The target is a subunit of the MCM DNA helicase complex from Perkinsus olseni, and the sequence used here may represent a single domain of it. The site is built mainly from β-strands, with an adjoining loop, and mixes nonpolar side chains with charged and polar ones. The binder is a minibinder of 72 residues. All structures and binding effects described here are computed, and none has been measured.

Target sequence: MGGLFYAICCLLYSSVAISLGGGQIRRTLDGLYGRKWKVGHHEVDIIYEFFKDSNGDSMVTVGLVCDGVHTENREYPVRVFFDEDYEVLFEDRYDEFMQEIRAQCDFLEVTDGDFIQIHPEVFDMISVSVGGQRLPLQTASMETYMYSVAPY

Starting binder sequence: MEEKKYVIEFEHDGEEHVLTILVKDGHIAVFDTDDNLLAFLNENGEIASRDDDFDEDVLEEALEALVEKMQQ

Here is the predicted structure of the unmutated complex.
């Protein structure tokens, strides 16, 4: 894969135009982002929903659906982090969240620090860490989110 | 910098593939016809994410086709 990817990057890089000021305007995160993938025979769906509470404070709901079984949806504050990133403020509730993931999604490799940092990406995506690796999440509809929750 | 969109069609091992590829700021995102993300490449040309059911060989052919289309 090496030489072809390098050639593609060189061609794409030569087409890049420099924007004014060289910086990007910080994107406000709002709405639902998700990614569904397989681990062996298992299905995993990760869902982040960003919203403003009644006081205008930035919040996120973080949940996983593992083989159709939804983890508890819990709301956490979100704050600005270095380099245009955001951070989920799990605080004292992080161990509980991680323990639930490990219990309900035991086939999924997770490491300390997963789910916390949010990287805004191009193409209206964000990235989060799962298993110590950067996982891009696409915008998703509320309808898709509601459908993936087990009815009972 | 402007996002570019390409529709790439090709055959691999007797299977026809139709992919939508977005390019912006040195990043590449590859989607299927249902808008599911199959692969995401960062600005360094590294695969940041690839769906387990999306063969790396298929991705390589898709990127070759992309380069040819971009050179037209």
């Amino acid at each position: 894969m090496g030489g072809l990817f390098y050639a593609i990057c060189c061609l794409l890089y030569s087409s890049v135009a420099i924007s004014l000021g060289g910086g990007q305007i910080r994107r406000t995160l709002d709405g639902l982002y998700g990614r569904k993938w397989k681990v062996g025979h298992h299905e995993v769906d990760i869902i982040y929903e960003f919203f403003k509470d009644s006081n205008g404070d930035s919040m996120v709901t973080v949940g996983l659906v593992c083989d159709g079984v939804h983890t508890e949806n819990r709301e956490y504050p979100v704050r600005v982090f270095f380099d245009e990133d955001y951070e989920v403020l799990f605080e004292d509730r992080y161990d509980e969240f991680m323990q639930e993931i490990r219990a309900q999604c035991d086939f999924l490799e997770v490491t300390d620090g997963d789910f916390i940092q949010i990287h805004p990406e191009v193409f209206d995506m964000i990235s989060v860490s799962v298993g110590g690796q950067r996982l891009p999440l696409q915008t998703a509809s509320m309808e898709t989110y509601m459908y993936s929750v087990a009815p009972y | 910098m402007e996002e570019k969109k390409y529709v790439i069609e090709f055959e691999h091992d007797g299977e026809e593939h139709v992919l939508t590829i977005l390019v912006k700021d040195g990043h590449i995102a590859v989607f299927d016809t249902d808008d599911n993300l199959l692969a995401f490449l960062n600005e360094n040309g590294e695969i940041a994410s690839r769906d387990d059911d999306f063969d790396e060989d298929v991705l390589e052919e898709a990127l070759e086709a992309l380069v040819e289309k971009m050179q037209q």

In the starting model, the binder's sheet lies against target Val122, Phe123 and Met125, while one binder loop forms backbone hydrogen bonds to target Gln138. Polar contacts reach target Arg35 and Lys38, and the binder's helix rests on the target's hydrophobic N-terminal segment. Each mutant is made from, and compared with, the best design so far, called the baseline.

The L22K mutant has stronger predicted binding than the starting design and becomes the baseline. Binder position 22, in the second strand, lies against target Phe123 as either leucine or lysine. The methylene groups of lysine may cover the ring while its charged tip stays solvated, but the contact is unchanged and does not itself explain the gain.

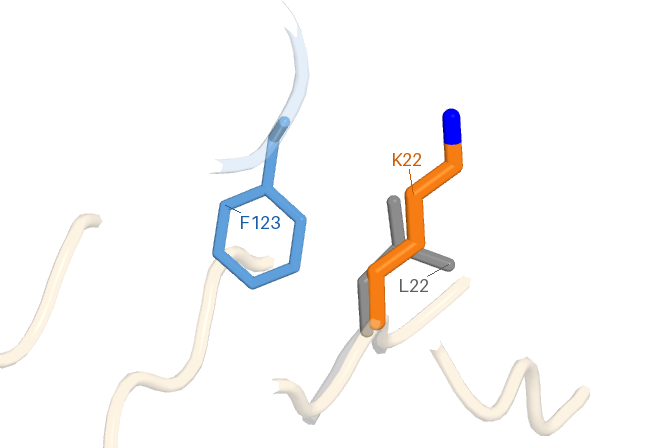
The L22K edit beside target Phe123, with the old side chain in gray, the new one in orange and the target in blue. Each close-up shows one of several predicted models, with close polar atoms joined by dashes; some don't hold up in repeat predictions, and the text doesn't count them.

I8V/S49N strengthens predicted binding further, and both edits are carried forward. Binder residue 8, in the first strand, has no persistent contact with the target in either form. In the fifth strand, Asn49 keeps the serine's hydrogen bond to target Arg35 and its packing against Pro136, and adds a hydrogen bond to the backbone of target Arg134. The longer amide side chain is a plausible source of the gain, although the two edits are not separated.

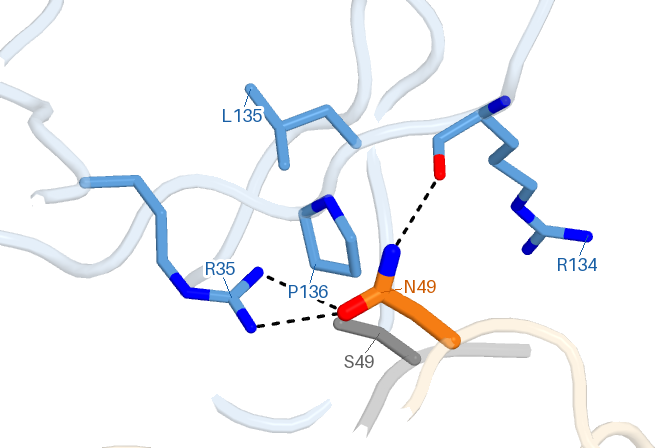
The S49N edit with target Arg35, Arg134, Leu135 and Pro136.

With F40W, predicted binding is weaker, so the baseline stands. Binder Phe40, in the fourth strand, sits among target Glu121, Val122, Phe123, Met125 and Pro136. Tryptophan reaches target Arg134 but gives up Val122 and Phe123, which suggests that the larger ring cannot settle into the same nonpolar space.

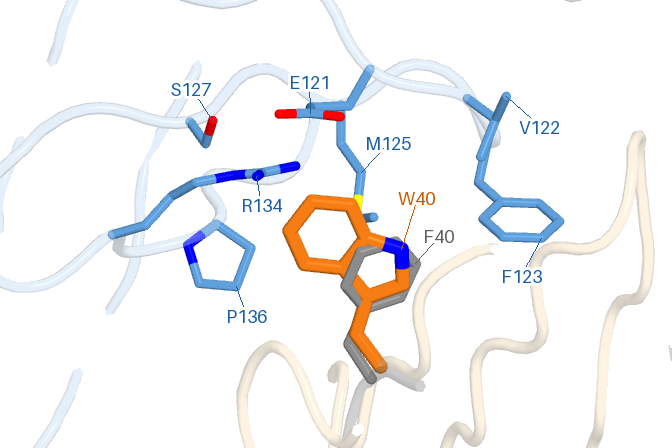
The F40W edit among target residues including Val122, Phe123, Met125 and Arg134.

Predicted binding is stronger for N36D/A48V, which becomes the baseline. Binder loop residue 36 only grazes target Gln138, whether it is asparagine or aspartate. In the fifth strand, Val48 rests against target Arg134, which alanine scarcely reached. Valine may cover the aliphatic part of the arginine, and the new negative charge may suit this basic region, but neither edit can be credited alone.

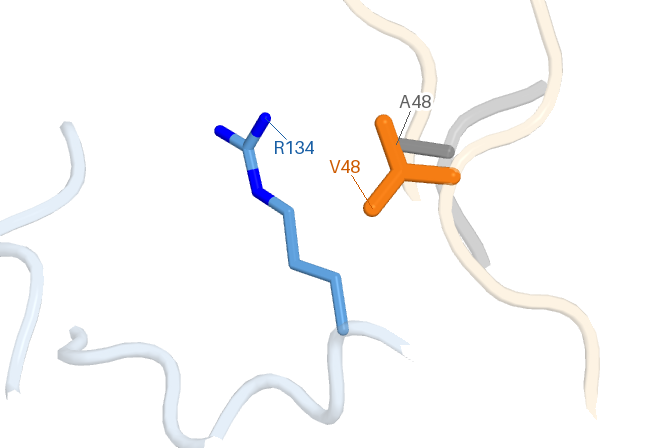
The A48V edit beside target Arg134.

F40H makes predicted binding far weaker and is discarded. Where the binder's phenylalanine lay against the whole patch, histidine makes only glancing contact with target Glu121, Phe123 and Met125. Binder Val48 also loses its packing against target Arg134, and binder Asp53 its salt bridge to target Lys38. A smaller, more polar ring seems to loosen the interface well beyond its own position.

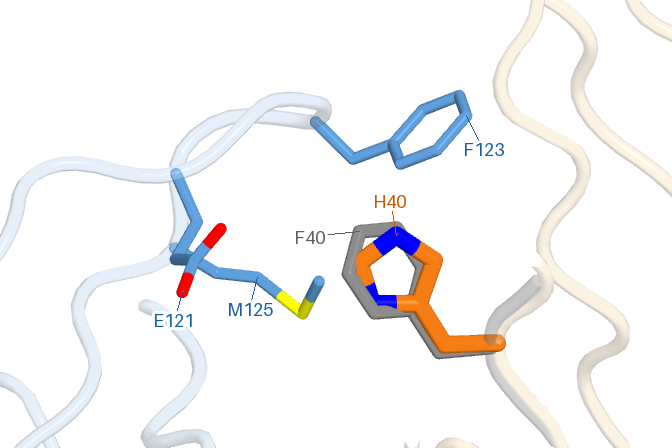
The F40H edit with target Glu121, Phe123 and Met125, the old binder superimposed on the new pose.

The K22V/V23I mutant is also predicted to bind far more weakly, and neither edit is kept. In the baseline's second strand, Lys22 lies against target Phe123 and Val23 just brushes it. The mutant cannot be placed reliably on the target, so its contacts are unknown. A short, branched valine at position 22 might fail to reach the ring, but the added bulk at position 23 could also be responsible.

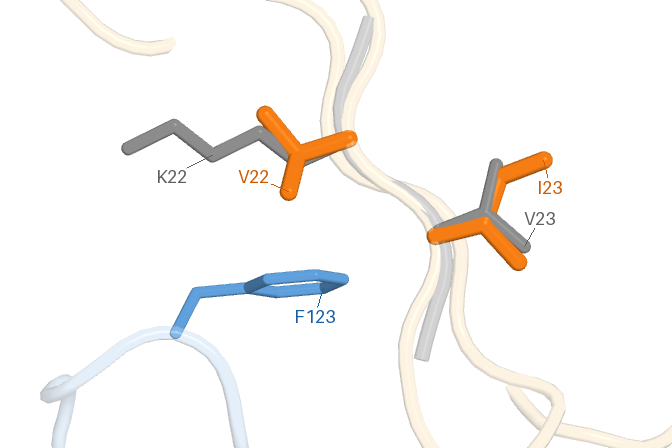
The K22V/V23I edits near target Phe123, with the mutant superimposed on the earlier design's pose.

For F40D, predicted binding is far weaker, and the baseline again stays. No dependable model of the complex emerges. The likely difficulty is that aspartate removes the binder ring that covered target Val122, Phe123, Met125 and Pro136, and puts a negative charge on that nonpolar surface, close to target Glu121.

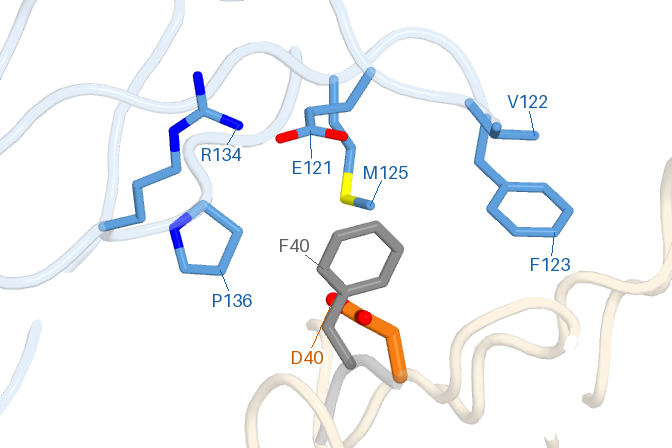
The F40D edit with target Glu121, Val122, Phe123, Met125, Arg134 and Pro136.

L37I weakens predicted binding and is not retained. Both side chains at this binder loop position contact target Arg35, Met125, Pro136 and Gln138, and the backbone hydrogen bond to Gln138 survives. The contacts therefore do not account for the loss. Branching at the β-carbon may fit the surface, or the conformation of the loop, less comfortably.

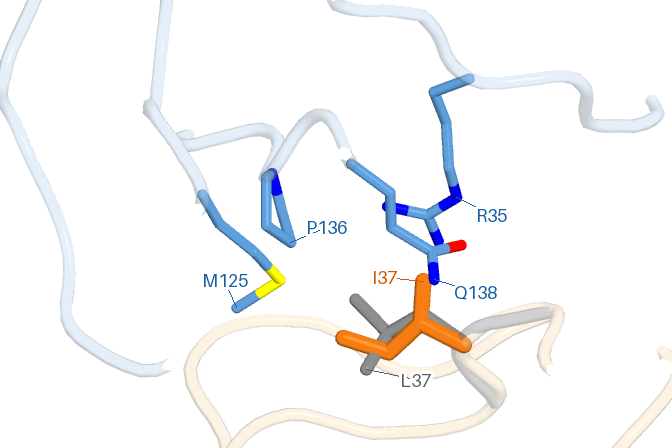
The L37I edit with target Arg35, Met125, Pro136 and Gln138, the old binder overlaid on the new pose.

D36N/N49S, which restores two starting residues, gives weaker predicted binding, so Asp36 and Asn49 remain in the baseline. Binder residue 36 is still at the fringe of target Gln138. At binder position 49, both side chains hydrogen-bond to target Arg35 and lie against Pro136, and the asparagine's earlier bond to the target Arg134 backbone is not seen in this baseline. The result supports keeping the pair, but the contacts do not show which member matters or why.

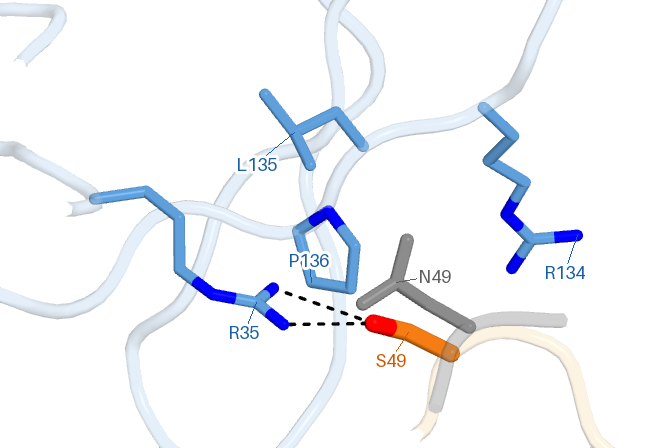
The N49S edit with target Arg35, Arg134, Leu135 and Pro136.

Predicted binding is essentially unchanged by D53E, and the baseline keeps its aspartate. The salt bridge from this binder loop residue to target Lys38 dwindles to a marginal contact, while Leu63 and Val67 of the binder's helix gain contacts with target Phe5 and Ile8, respectively. These changes may offset each other. Conserving a charge evidently does not guarantee that its salt bridge is conserved.

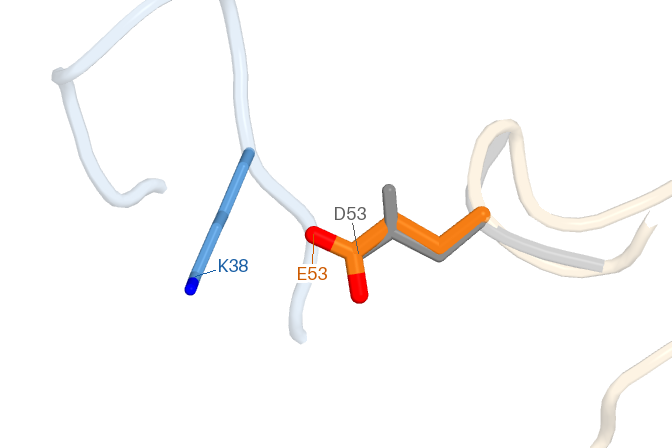
The D53E edit beside target Lys38, with the old binder superimposed on the new pose.

H27Y/N42D yields stronger predicted binding and is adopted as the baseline. In the binder's third strand, Tyr27 contacts target Val122 and Phe123, as histidine did. Binder residue 42, in the fourth strand, has no lasting target contact before or after. Tyrosine may cover the nonpolar pair more fully, and aspartate could act through longer-range electrostatics, but their contributions are unresolved.

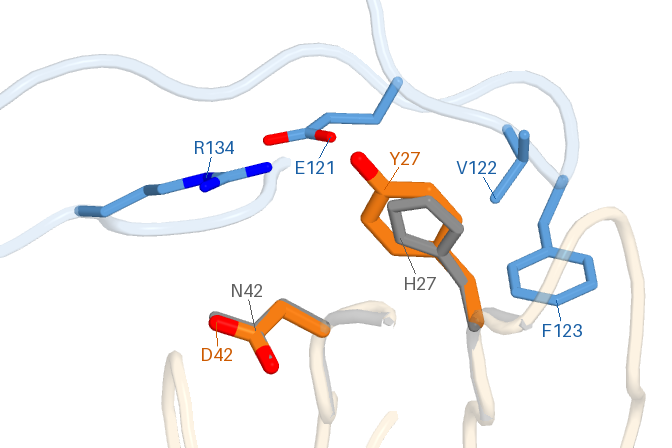
The H27Y/N42D edits with target Glu121, Val122, Phe123 and Arg134, the old binder overlaid on the new pose.

V23R leaves predicted binding about the same and is not carried forward. Binder Val23 only skims target Phe123. With arginine the binder shifts on the target, and the new side chain lightly touches target Leu12 as well as Phe123. Such a peripheral position probably leaves room for a long, charged side chain without offering it a useful partner.

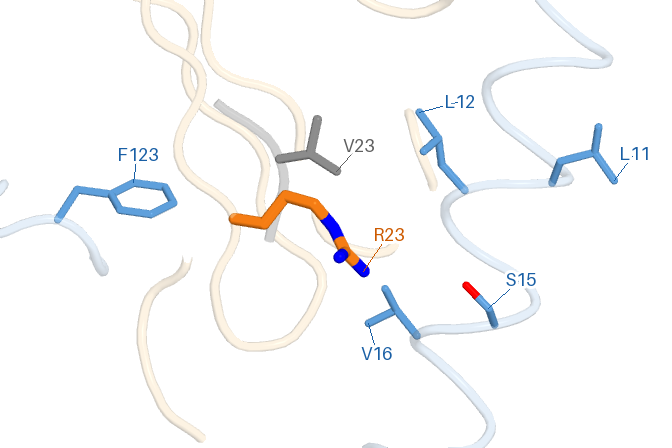
The V23R edit with target Leu11, Leu12, Ser15, Val16 and Phe123.

In F40K/N49L, predicted binding is far weaker, and both edits are dropped. The modelling gives no trustworthy arrangement of the complex. Lysine replaces the binder's ring on the nonpolar patch with a flexible, charged chain, and the leucine side chain cannot hydrogen-bond to target Arg35 as asparagine can. The other edits at position 40 suggest that losing phenylalanine could be enough, although N49L may add to the cost.

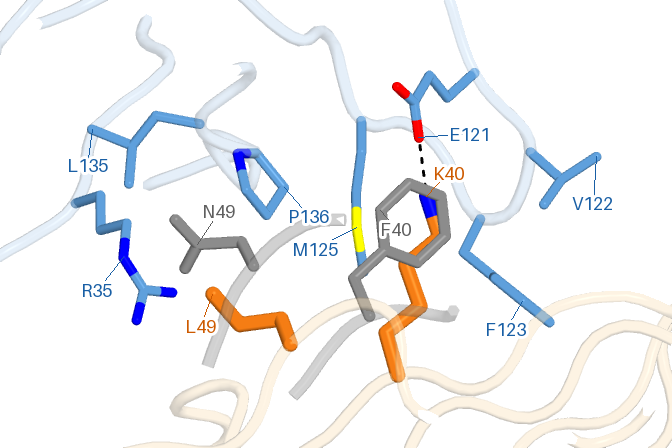
The F40K/N49L edits among target residues including Arg35, Phe123, Met125 and Pro136.

The E3Y/D52W mutant shows weaker predicted binding and is set aside. Both positions lie in binder loops. Tyr3 contacts target Phe123 just as glutamate did, and Trp52 lies against target Lys38, which Asp52 hardly touched. However, the neighbouring salt bridge from binder Asp53 to that lysine disappears. The indole may displace a more valuable charge pair, though an effect of E3Y cannot be excluded.

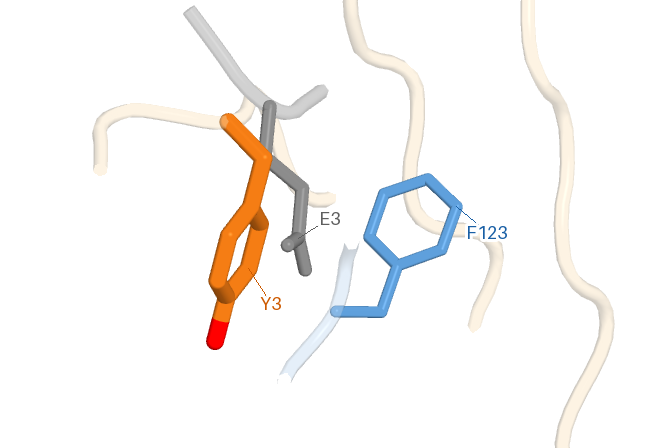
The E3Y edit beside target Phe123.

With D36F, predicted binding is stronger, and this mutant becomes the baseline. The new ring makes only light contact with target Arg35 and Lys36, and with Gln138, which the aspartate also grazed. The binder shifts, however, and its adjacent Leu37 gains a backbone hydrogen bond to target Arg35. The benefit may thus come from reseating the loop more than from burying the ring. A negative charge at binder position 36 is evidently not required.

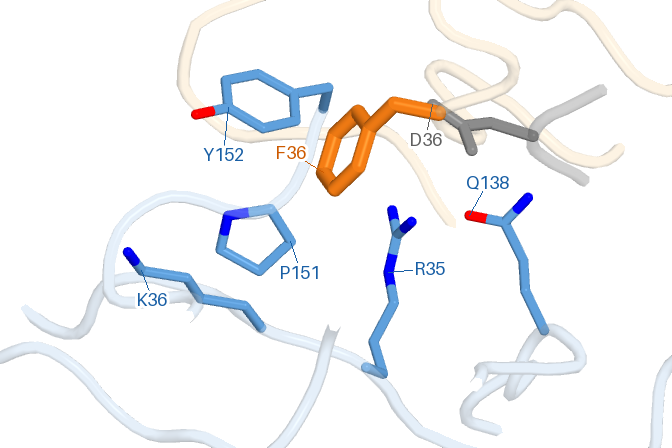
The D36F edit with target Arg35, Lys36, Gln138, Pro151 and Tyr152.

Y27E/F40L has far weaker predicted binding, leaving the baseline in place. Binder Glu27 still contacts target Val122 and Phe123, but brings its negative charge close to target Glu121. Binder Leu40 retains target Phe123, Met125 and Pro136 while losing Glu121 and Val122. The binder moves, and its Leu63 and Glu64 pick up target Ile8 and Leu4, respectively, without making up the difference. Charge repulsion and reduced nonpolar coverage are both plausible causes.

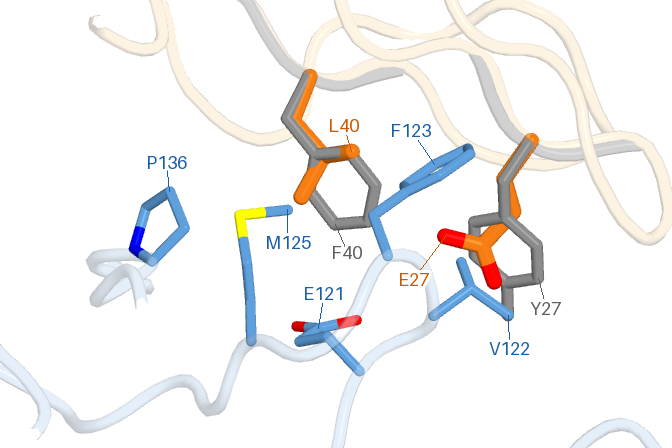
The Y27E/F40L edits with target Glu121, Val122, Phe123, Met125 and Pro136, the old binder superimposed on the new pose.

The best design overall is the baseline established by D36F, which differs from the start by I8V/L22K/H27Y/N36F/N42D/A48V/S49N. Its predicted binding is far stronger than that of the starting design, and its interface is modelled with confidence.

Final binder sequence: MEEKKYVVEFEHDGEEHVLTIKVKDGYIAVFDTDDFLLAFLDENGEIVNRDDDFDEDVLEEALEALVEKMQQ

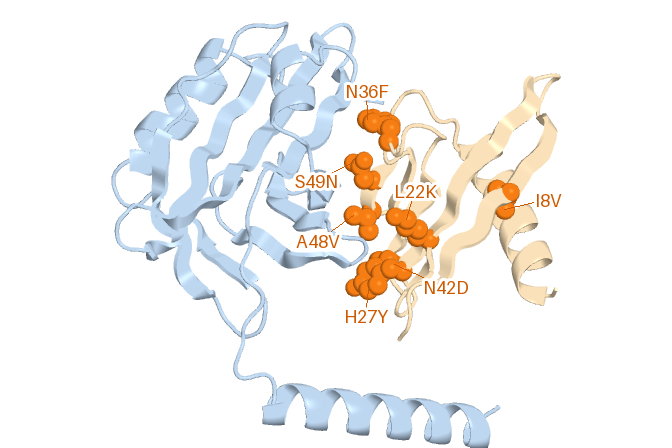
The whole final complex, with the target in pale blue, the binder in pale orange and the side chains that differ from the start as orange spheres.

For this target, the predictions favor a binder that closely covers the nonpolar patch formed by target Val122, Phe123, Met125 and Pro136. Phenylalanine at binder position 40 is the clearest preference, since every mutant that replaces it has weaker predicted binding. Binder Glu3, Lys22, Lys24, Tyr27 and Ala29 surround target Phe123, with lysine preferred to leucine at position 22 and tyrosine at 27 supported together with Asp42. In the binder loop, Asp35 and Leu37 form backbone hydrogen bonds to target Gln138, and Leu37 also to target Arg35. Here leucine is favored over isoleucine at 37, and phenylalanine over aspartate at 36.

Along the basic edge of the site, the favored design sets binder Val48 against target Arg134 and hydrogen-bonds binder Asn49 to target Arg35, although both choices rest on paired edits. Binder Asp52 and Asp53 engage the backbone and the charge of target Lys38, respectively. The predictions argue against polar, charged or oversized residues at binder position 40. More tentatively, they disfavor an acidic residue near target Glu121, the combination of valine at binder position 22 with isoleucine at 23, and bulk that disturbs the salt bridge to target Lys38. Contacts between the binder's helix and the target's N-terminal segment appear dispensable, as the best design's predicted interface does without them.